# Minibinder mutations against a cupin domain-containing protein

The target is a cupin domain-containing protein from the Terrabacteria group.

Target sequence: MIKRASEMVKEIKEQMRGGKGSIEILHIFQQEELKGKARLCAKITIAPGSSIGLHQHENEEEIFYVVQGKGTVNDNGTLSEVKAGDAILTGNGASHSVENTGESPLEMIAVILLY

Starting binder: SLLDELKRLRREFQRTRDKERGIALFDAAIEVYRAFKREHPEEDAAAREARQTFLDHRNELWDRYNMGV

Folding the sequences together gives this model.
């Protein structure tokens, strides 16, 4: 199955998880198109100064893979810088937040796998 | 029709406050929407309505239980 870019659904979310500004969610595959236990497969774009606020993942885990840009992640209480090529895994009750502390768009692939 | 079933599942979700049942209703909506897409491969008015019904239902679930990104 090949999904063309023109078929992908885009959403703009304000103050996602209590964060700053807005983020763009480009759904690469919708949940019904996936046979595996996943509820999100998307490209997330975070503008400079915008963020996904601190939140917890219960009975699931989220992968972020940074495609472009850089930012600051709160990884279950530990602040760390991330850049293109880095990955973050948060699950089983752990929390995270992501902020674009750079000057260009922060783009990540996001996948949420359900336990 | 499968479109009517999608709408019924969404209405039932809107009336249900139990989280486990709400999740189960959306799990059922996934299967119904898969079946709809198999029977309706063309992007017509019914297909657009089915997609919107399904996506609205998902967003209602995710908003209610804080299940976003």
């Amino acid at each position: 199955m090949i999904k063309r870019a023109s078929e992908m659904v885009k959403e703009i979310k304000e103050q996602m998880r209590g964060g700053k500004g807005s983020i763009e969610i480009l759904h690469i595959f919708q949940q019904e198109e996936l046979k595996g236990k996943a509820r999100l497969c998307a490209k997330i774009t975070i503008a400079p100064g915008s963020s996904i606020g601190l939140h917890q993942h219960e009975n699931e885990e989220e992968i972020f893979y940074v495609v472009q840009g850089k930012g600051t992640v709160n990884d279950n209480g530990t602040l760390s810088e991330v850049k293109a090529g880095d990955a973050i895994l948060t699950g089983n009750g752990a929390s995270h937040s992501v902020e674009n502390t750079g000057e260009s768009p922060l783009e990540m692939i996001a996948v949420i796998l359900l336990y | 029709s499968l479109l009517d079933e999608l709408k019924r599942l969404r209405r039932e979700f809107q009336r249900t406050r139990d989280k486990e049942r709400g999740i189960a209703l959306f799990d059922a909506a996934i299967e119904v929407y898969r079946a709809f897409k198999r029977e309706h491969p063309e992007e017509d008015a019914a297909a657009r309505e089915a997609r919107q019904t399904f996506l609205d239902h998902r967003n209602e679930l995710w908003d209610r239980y804080n299940m976003g990104v």

All structures and binding outcomes here are computational predictions, presumably reasonable guesses but not measured results.

## 1. R34K+A45E

Our first mutant, R34K+A45E, is expected to be a weaker binder than the starting design. Binder R34, on helix 2, lies against target E32 and hydrogen-bonds to the backbone of target E32 and L34, while A45, on helix 3, has no lasting contact. The model cannot place the mutant reliably. We might suspect the lost arginine, but two mutations arrive together.

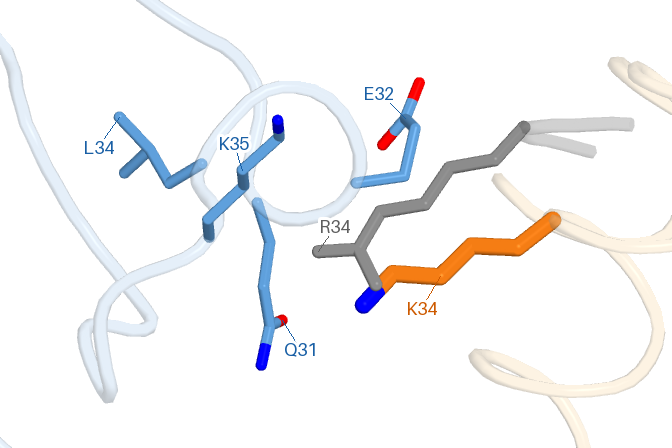
R34K near target Q31, E32, L34 and K35, with the old side chain gray, the new one orange and target residues blue. The close-ups each come from a single predicted structure, whose polar contacts are dashed; the description keeps to bonds found in a majority of the models.

## 2. N66D

N66D is predicted to be neutral. In the binder's tail, N66 rests against target R17 and hydrogen-bonds to it through both backbone and side chain. Aspartate keeps the packing and the backbone bond, and turns the side-chain bond into a salt bridge. That looks like an even trade, and the starting design remains the running best.

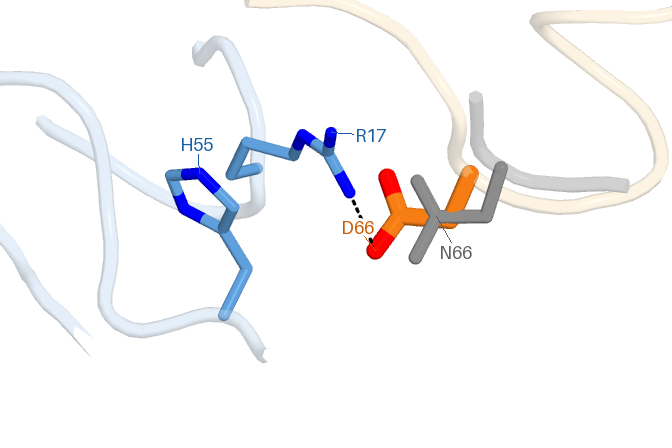
N66D beside target R17 and H55.

## 3. R58Y+N66A

With R58Y+N66A, computed binding goes down sharply. R58, on binder helix 3, forms a salt bridge with target E11 and a hydrogen bond with target Q30. Tyrosine cannot supply that charge, and alanine at 66 has no polar group to offer target R17. The mutant's position is uncertain, and either loss could be responsible.

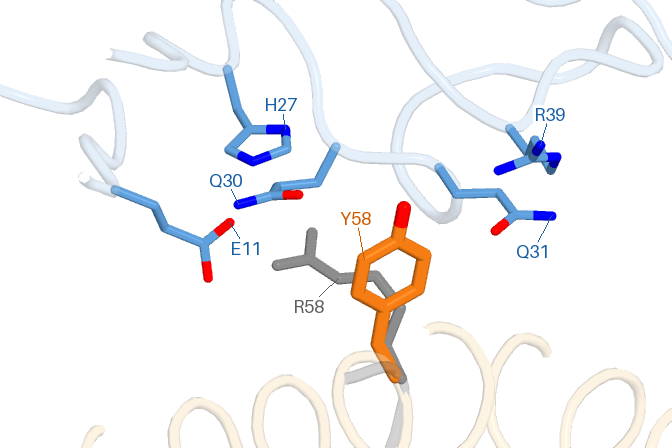
R58Y, laid onto the earlier design's pose, with target E11, H27, Q30, Q31 and R39.

## 4. N59Y

The N59Y mutant is less likely to bind, by the model. Binder N59, on helix 3, hydrogen-bonds to target E11. We get no trustworthy picture of the new complex, but a bulky ring probably cannot put its hydroxyl where the small amide sits.

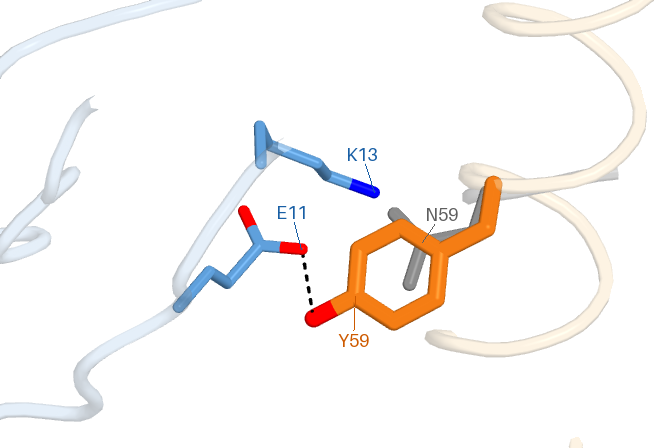
N59Y near target E11 and K13.

## 5. M67E

M67E is predicted to be strongly deleterious. M67, in the binder's tail, lies along target R39 and bonds to it through its own backbone. You might expect glutamate to welcome an arginine neighbor, yet no dependable binding mode emerges. Perhaps methionine's nonpolar surface matters more here than an opposite charge.

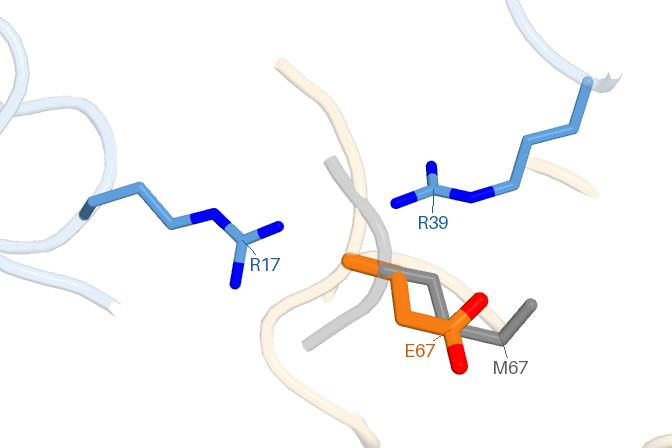
M67E with target R17 and R39.

## 6. R34K

Now R34K comes alone, and it is inferior by the score. The model is again unsure where the binder sits, so A45E is not needed for a loss. Lysine keeps the positive charge, but its single amino group may be unable to bridge the backbone of target E32 and L34 as arginine's broad guanidinium does.

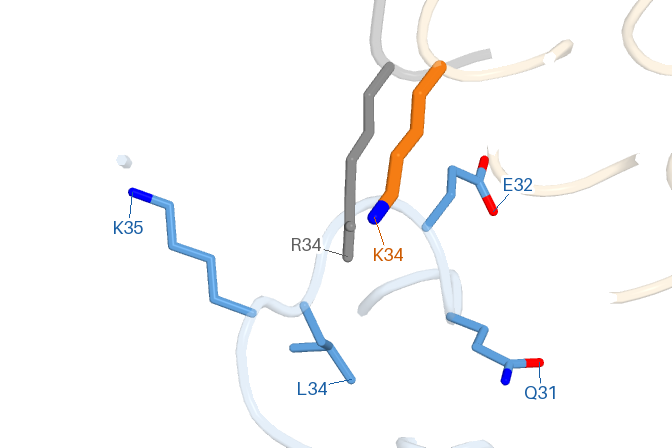
R34K alongside target Q31, E32, L34 and K35.

## 7. K37I

Computed binding goes down with K37I. K37, on binder helix 2, forms salt bridges with target E32 and E33. Isoleucine puts a hydrocarbon beside those two acids, which plausibly explains the result, although the mutant's placement is too doubtful to check.

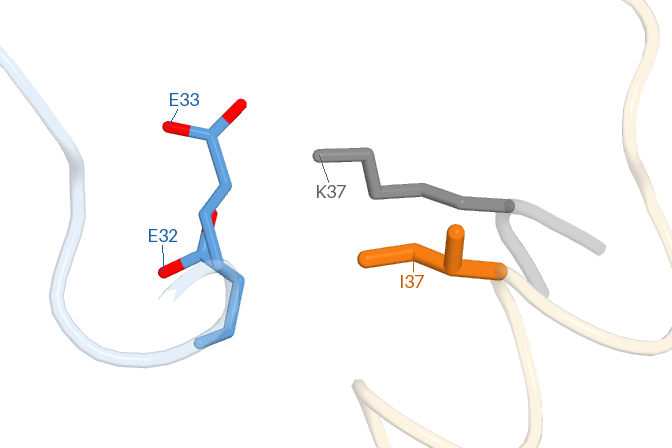
K37I facing target E32 and E33.

## 8. M67E+V69N

M67E+V69N is expected to be a much weaker binder. V69, the binder's last residue, nestles among target I25, L40, I44 and F64 while its backbone bonds to target R17 and H55. Polar asparagine seems ill suited to that greasy pocket. But no reliable complex is predicted, and M67E alone already causes a large drop, so we cannot judge V69N separately.

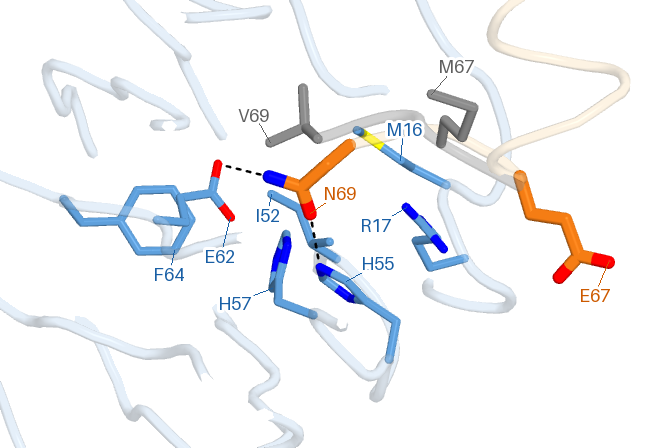
V69N, from M67E+V69N, with target M16, R17, I52, H55, H57, E62 and F64.

## 9. Y33K

Y33K makes the design less likely to bind, by the model. Binder Y33, on helix 2, leans on target E32. Lysine keeps that contact and adds a salt bridge, and binder N59 gains a hydrogen bond to target K13. However, binder K37 loses its bridges to target E32 and E33, and binder W62 loses touch with target L40. The new charge seems to displace interactions more than add to them.

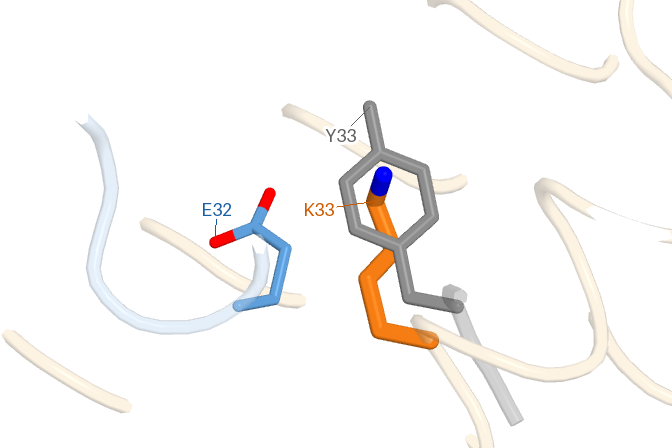
Y33K next to target E32.

## 10. L55M+R58N

By the score, L55M+R58N is far inferior. On binder helix 3, L55 touches target V9. Methionine stays nonpolar there, whereas asparagine at 58 is too short and too neutral to reproduce the salt bridge with target E11. The model finds no convincing arrangement. Both mutants lacking R58 fare very poorly, though each carries a second mutation.

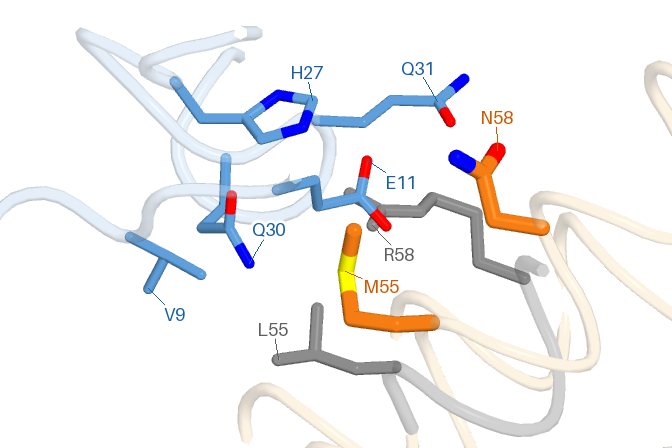
L55M+R58N with target V9, E11, H27, Q30 and Q31.

## 11. Y33F+R34W

For Y33F+R34W, computed binding goes down steeply, and the docking becomes uncertain. Both binder positions face target E32. Phenylalanine removes only a hydroxyl, while tryptophan replaces the backbone-gripping arginine with a rigid, uncharged ring. R34W is the likelier cause, given R34K, but it is not isolated.

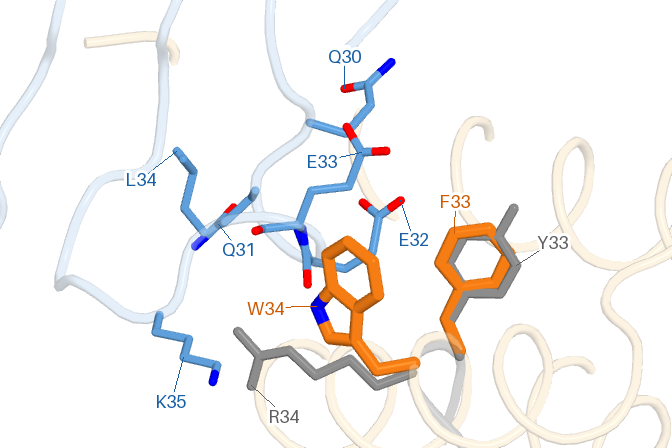
Y33F+R34W, laid onto the earlier design's pose, with target Q30, Q31, E32, E33, L34 and K35.

## 12. F26W+N66D

F26W+N66D is expected to be a stronger binder. On binder helix 2, F26 only grazes target Q31, whereas tryptophan, with its ring NH, makes a hydrogen bond there. D66 again forms a salt bridge with target R17, and binder W62 gains contact with target H27. Since N66D alone is predicted to be neutral, F26W probably drives the gain, though it may need its partner. We carry both mutations forward as the running best.

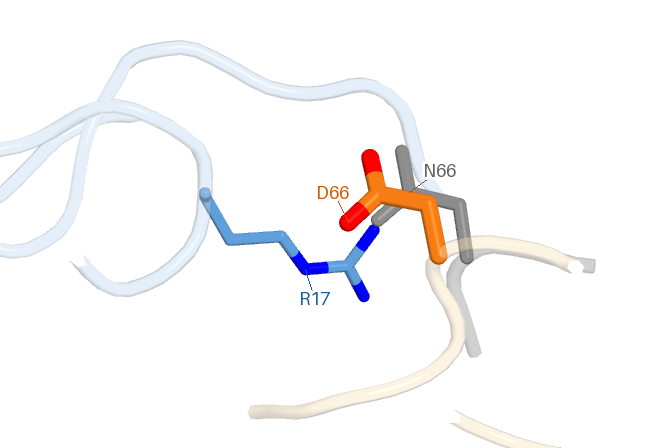
N66D, from F26W+N66D, beside target R17.

## 13. V69A

V69A is predicted to be deleterious. In the running best, the binder's terminal valine touches target I25, L40, I44, I52 and F64, and alanine reaches only L40. The backbone bonds to target R17 and H55 vanish too, as does the one from binder G68 to target R39. Filling this pocket apparently helps hold the whole tail in place.

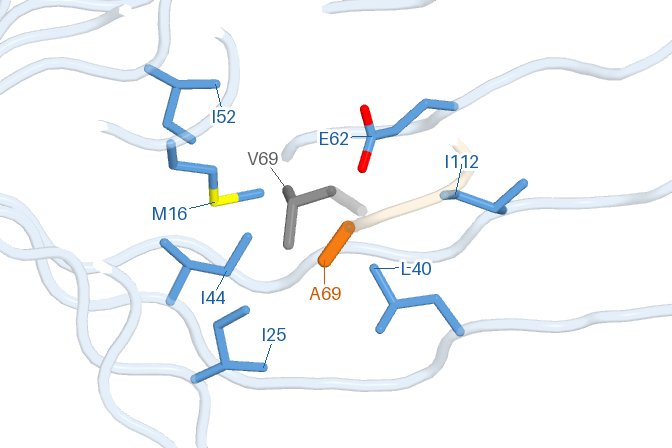
V69A among target M16, I25, L40, I44, I52, E62 and I112.

## 14. R34K

On the new running best, R34K is much less likely to bind, by the model. This time we can inspect the contacts. Lysine still lies against target E32, but the hydrogen bonds to the backbone of target E32 and L34 are gone. A new contact between binder V69 and target M16 does not compensate. This supports the idea that arginine's bonding geometry matters beyond its charge.

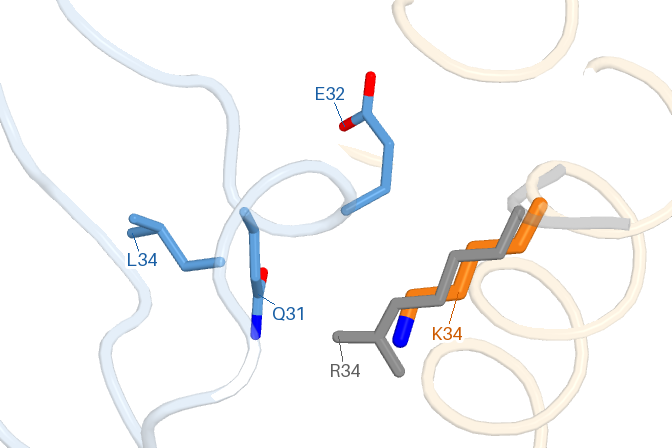
R34K with target Q31, E32 and L34.

## 15. L55I

Computed binding goes up with L55I. Isoleucine touches target V9 just as leucine does, and binder R58, about a helical turn away, now also rests against target H27. The different branching may let helix 3 settle more snugly, though the contacts offer only that hint. L55I joins the running best.

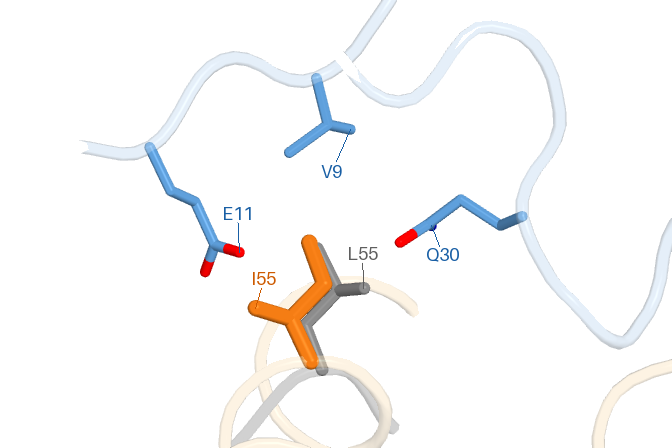
L55I near target V9, E11 and Q30.

## 16. R34E

R34E is expected to give a far weaker binder. Glutamate cannot donate arginine's hydrogen bonds to the target backbone, and it brings a negative charge near target E32 and E33. With the complex poorly defined, repulsion remains an inference, but lost bonding would fit every substitution we have seen here.

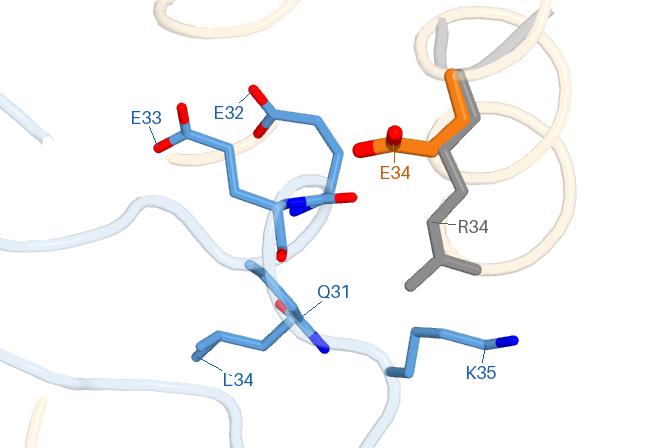
R34E, laid onto the earlier design's pose, with target Q31, E32, E33, L34 and K35.

## 17. F54M

F54M is superior by the score. On binder helix 3, flexible methionine takes over the ring's contact with target E32, and binder D66 picks up packing against target R17. Meanwhile, binder R34 stops packing against target E32, and binder K37 loses both salt bridges. The contacts do not readily explain the gain, but we keep the mutation.

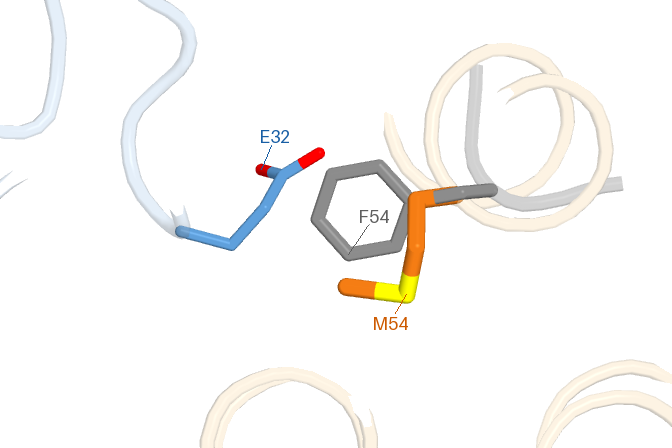
F54M against target E32.

## The final design and what the target wants

The overall best carries F26W+F54M+L55I+N66D. It is expected to be a much stronger binder than the starting design, and the model is confident about its interface.

Final binder: SLLDELKRLRREFQRTRDKERGIALWDAAIEVYRAFKREHPEEDAAAREARQTMIDHRNELWDRYDMGV

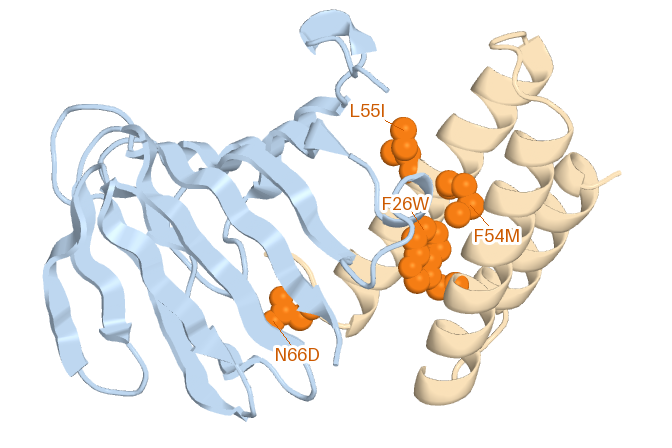
The final complex, with the target pale blue, the binder pale orange and side chains that differ from the start as orange spheres.

So what do the predictions favor? On binder helix 2, they favor arginine at 34, bonded to the backbone of target L34, and tryptophan at 26, bonded to target Q31. Binder I30, Y33 and M54 provide uncharged surfaces around target E32. Lysine at 37 is preferred to isoleucine, although its salt bridges are absent from the final design.

On binder helix 3, they favor isoleucine at 55 against target V9 and a small polar residue at 59 for target E11 and K13. Arginine at 58 probably matters for target E11, H27 and Q30, while W62 covers target H27 and L40.

In the binder's tail, they favor a valine at 69 that fills the hydrophobic pocket, with backbone bonds to target R17, R39 and H55. Methionine suits 67, and 66 accepts asparagine or aspartate.

The predictions argue against replacing R34, even with lysine, against a bulky ring at 59, and against shrinking V69. They also discourage adding a charge just because an opposite one is nearby, as Y33K and M67E show.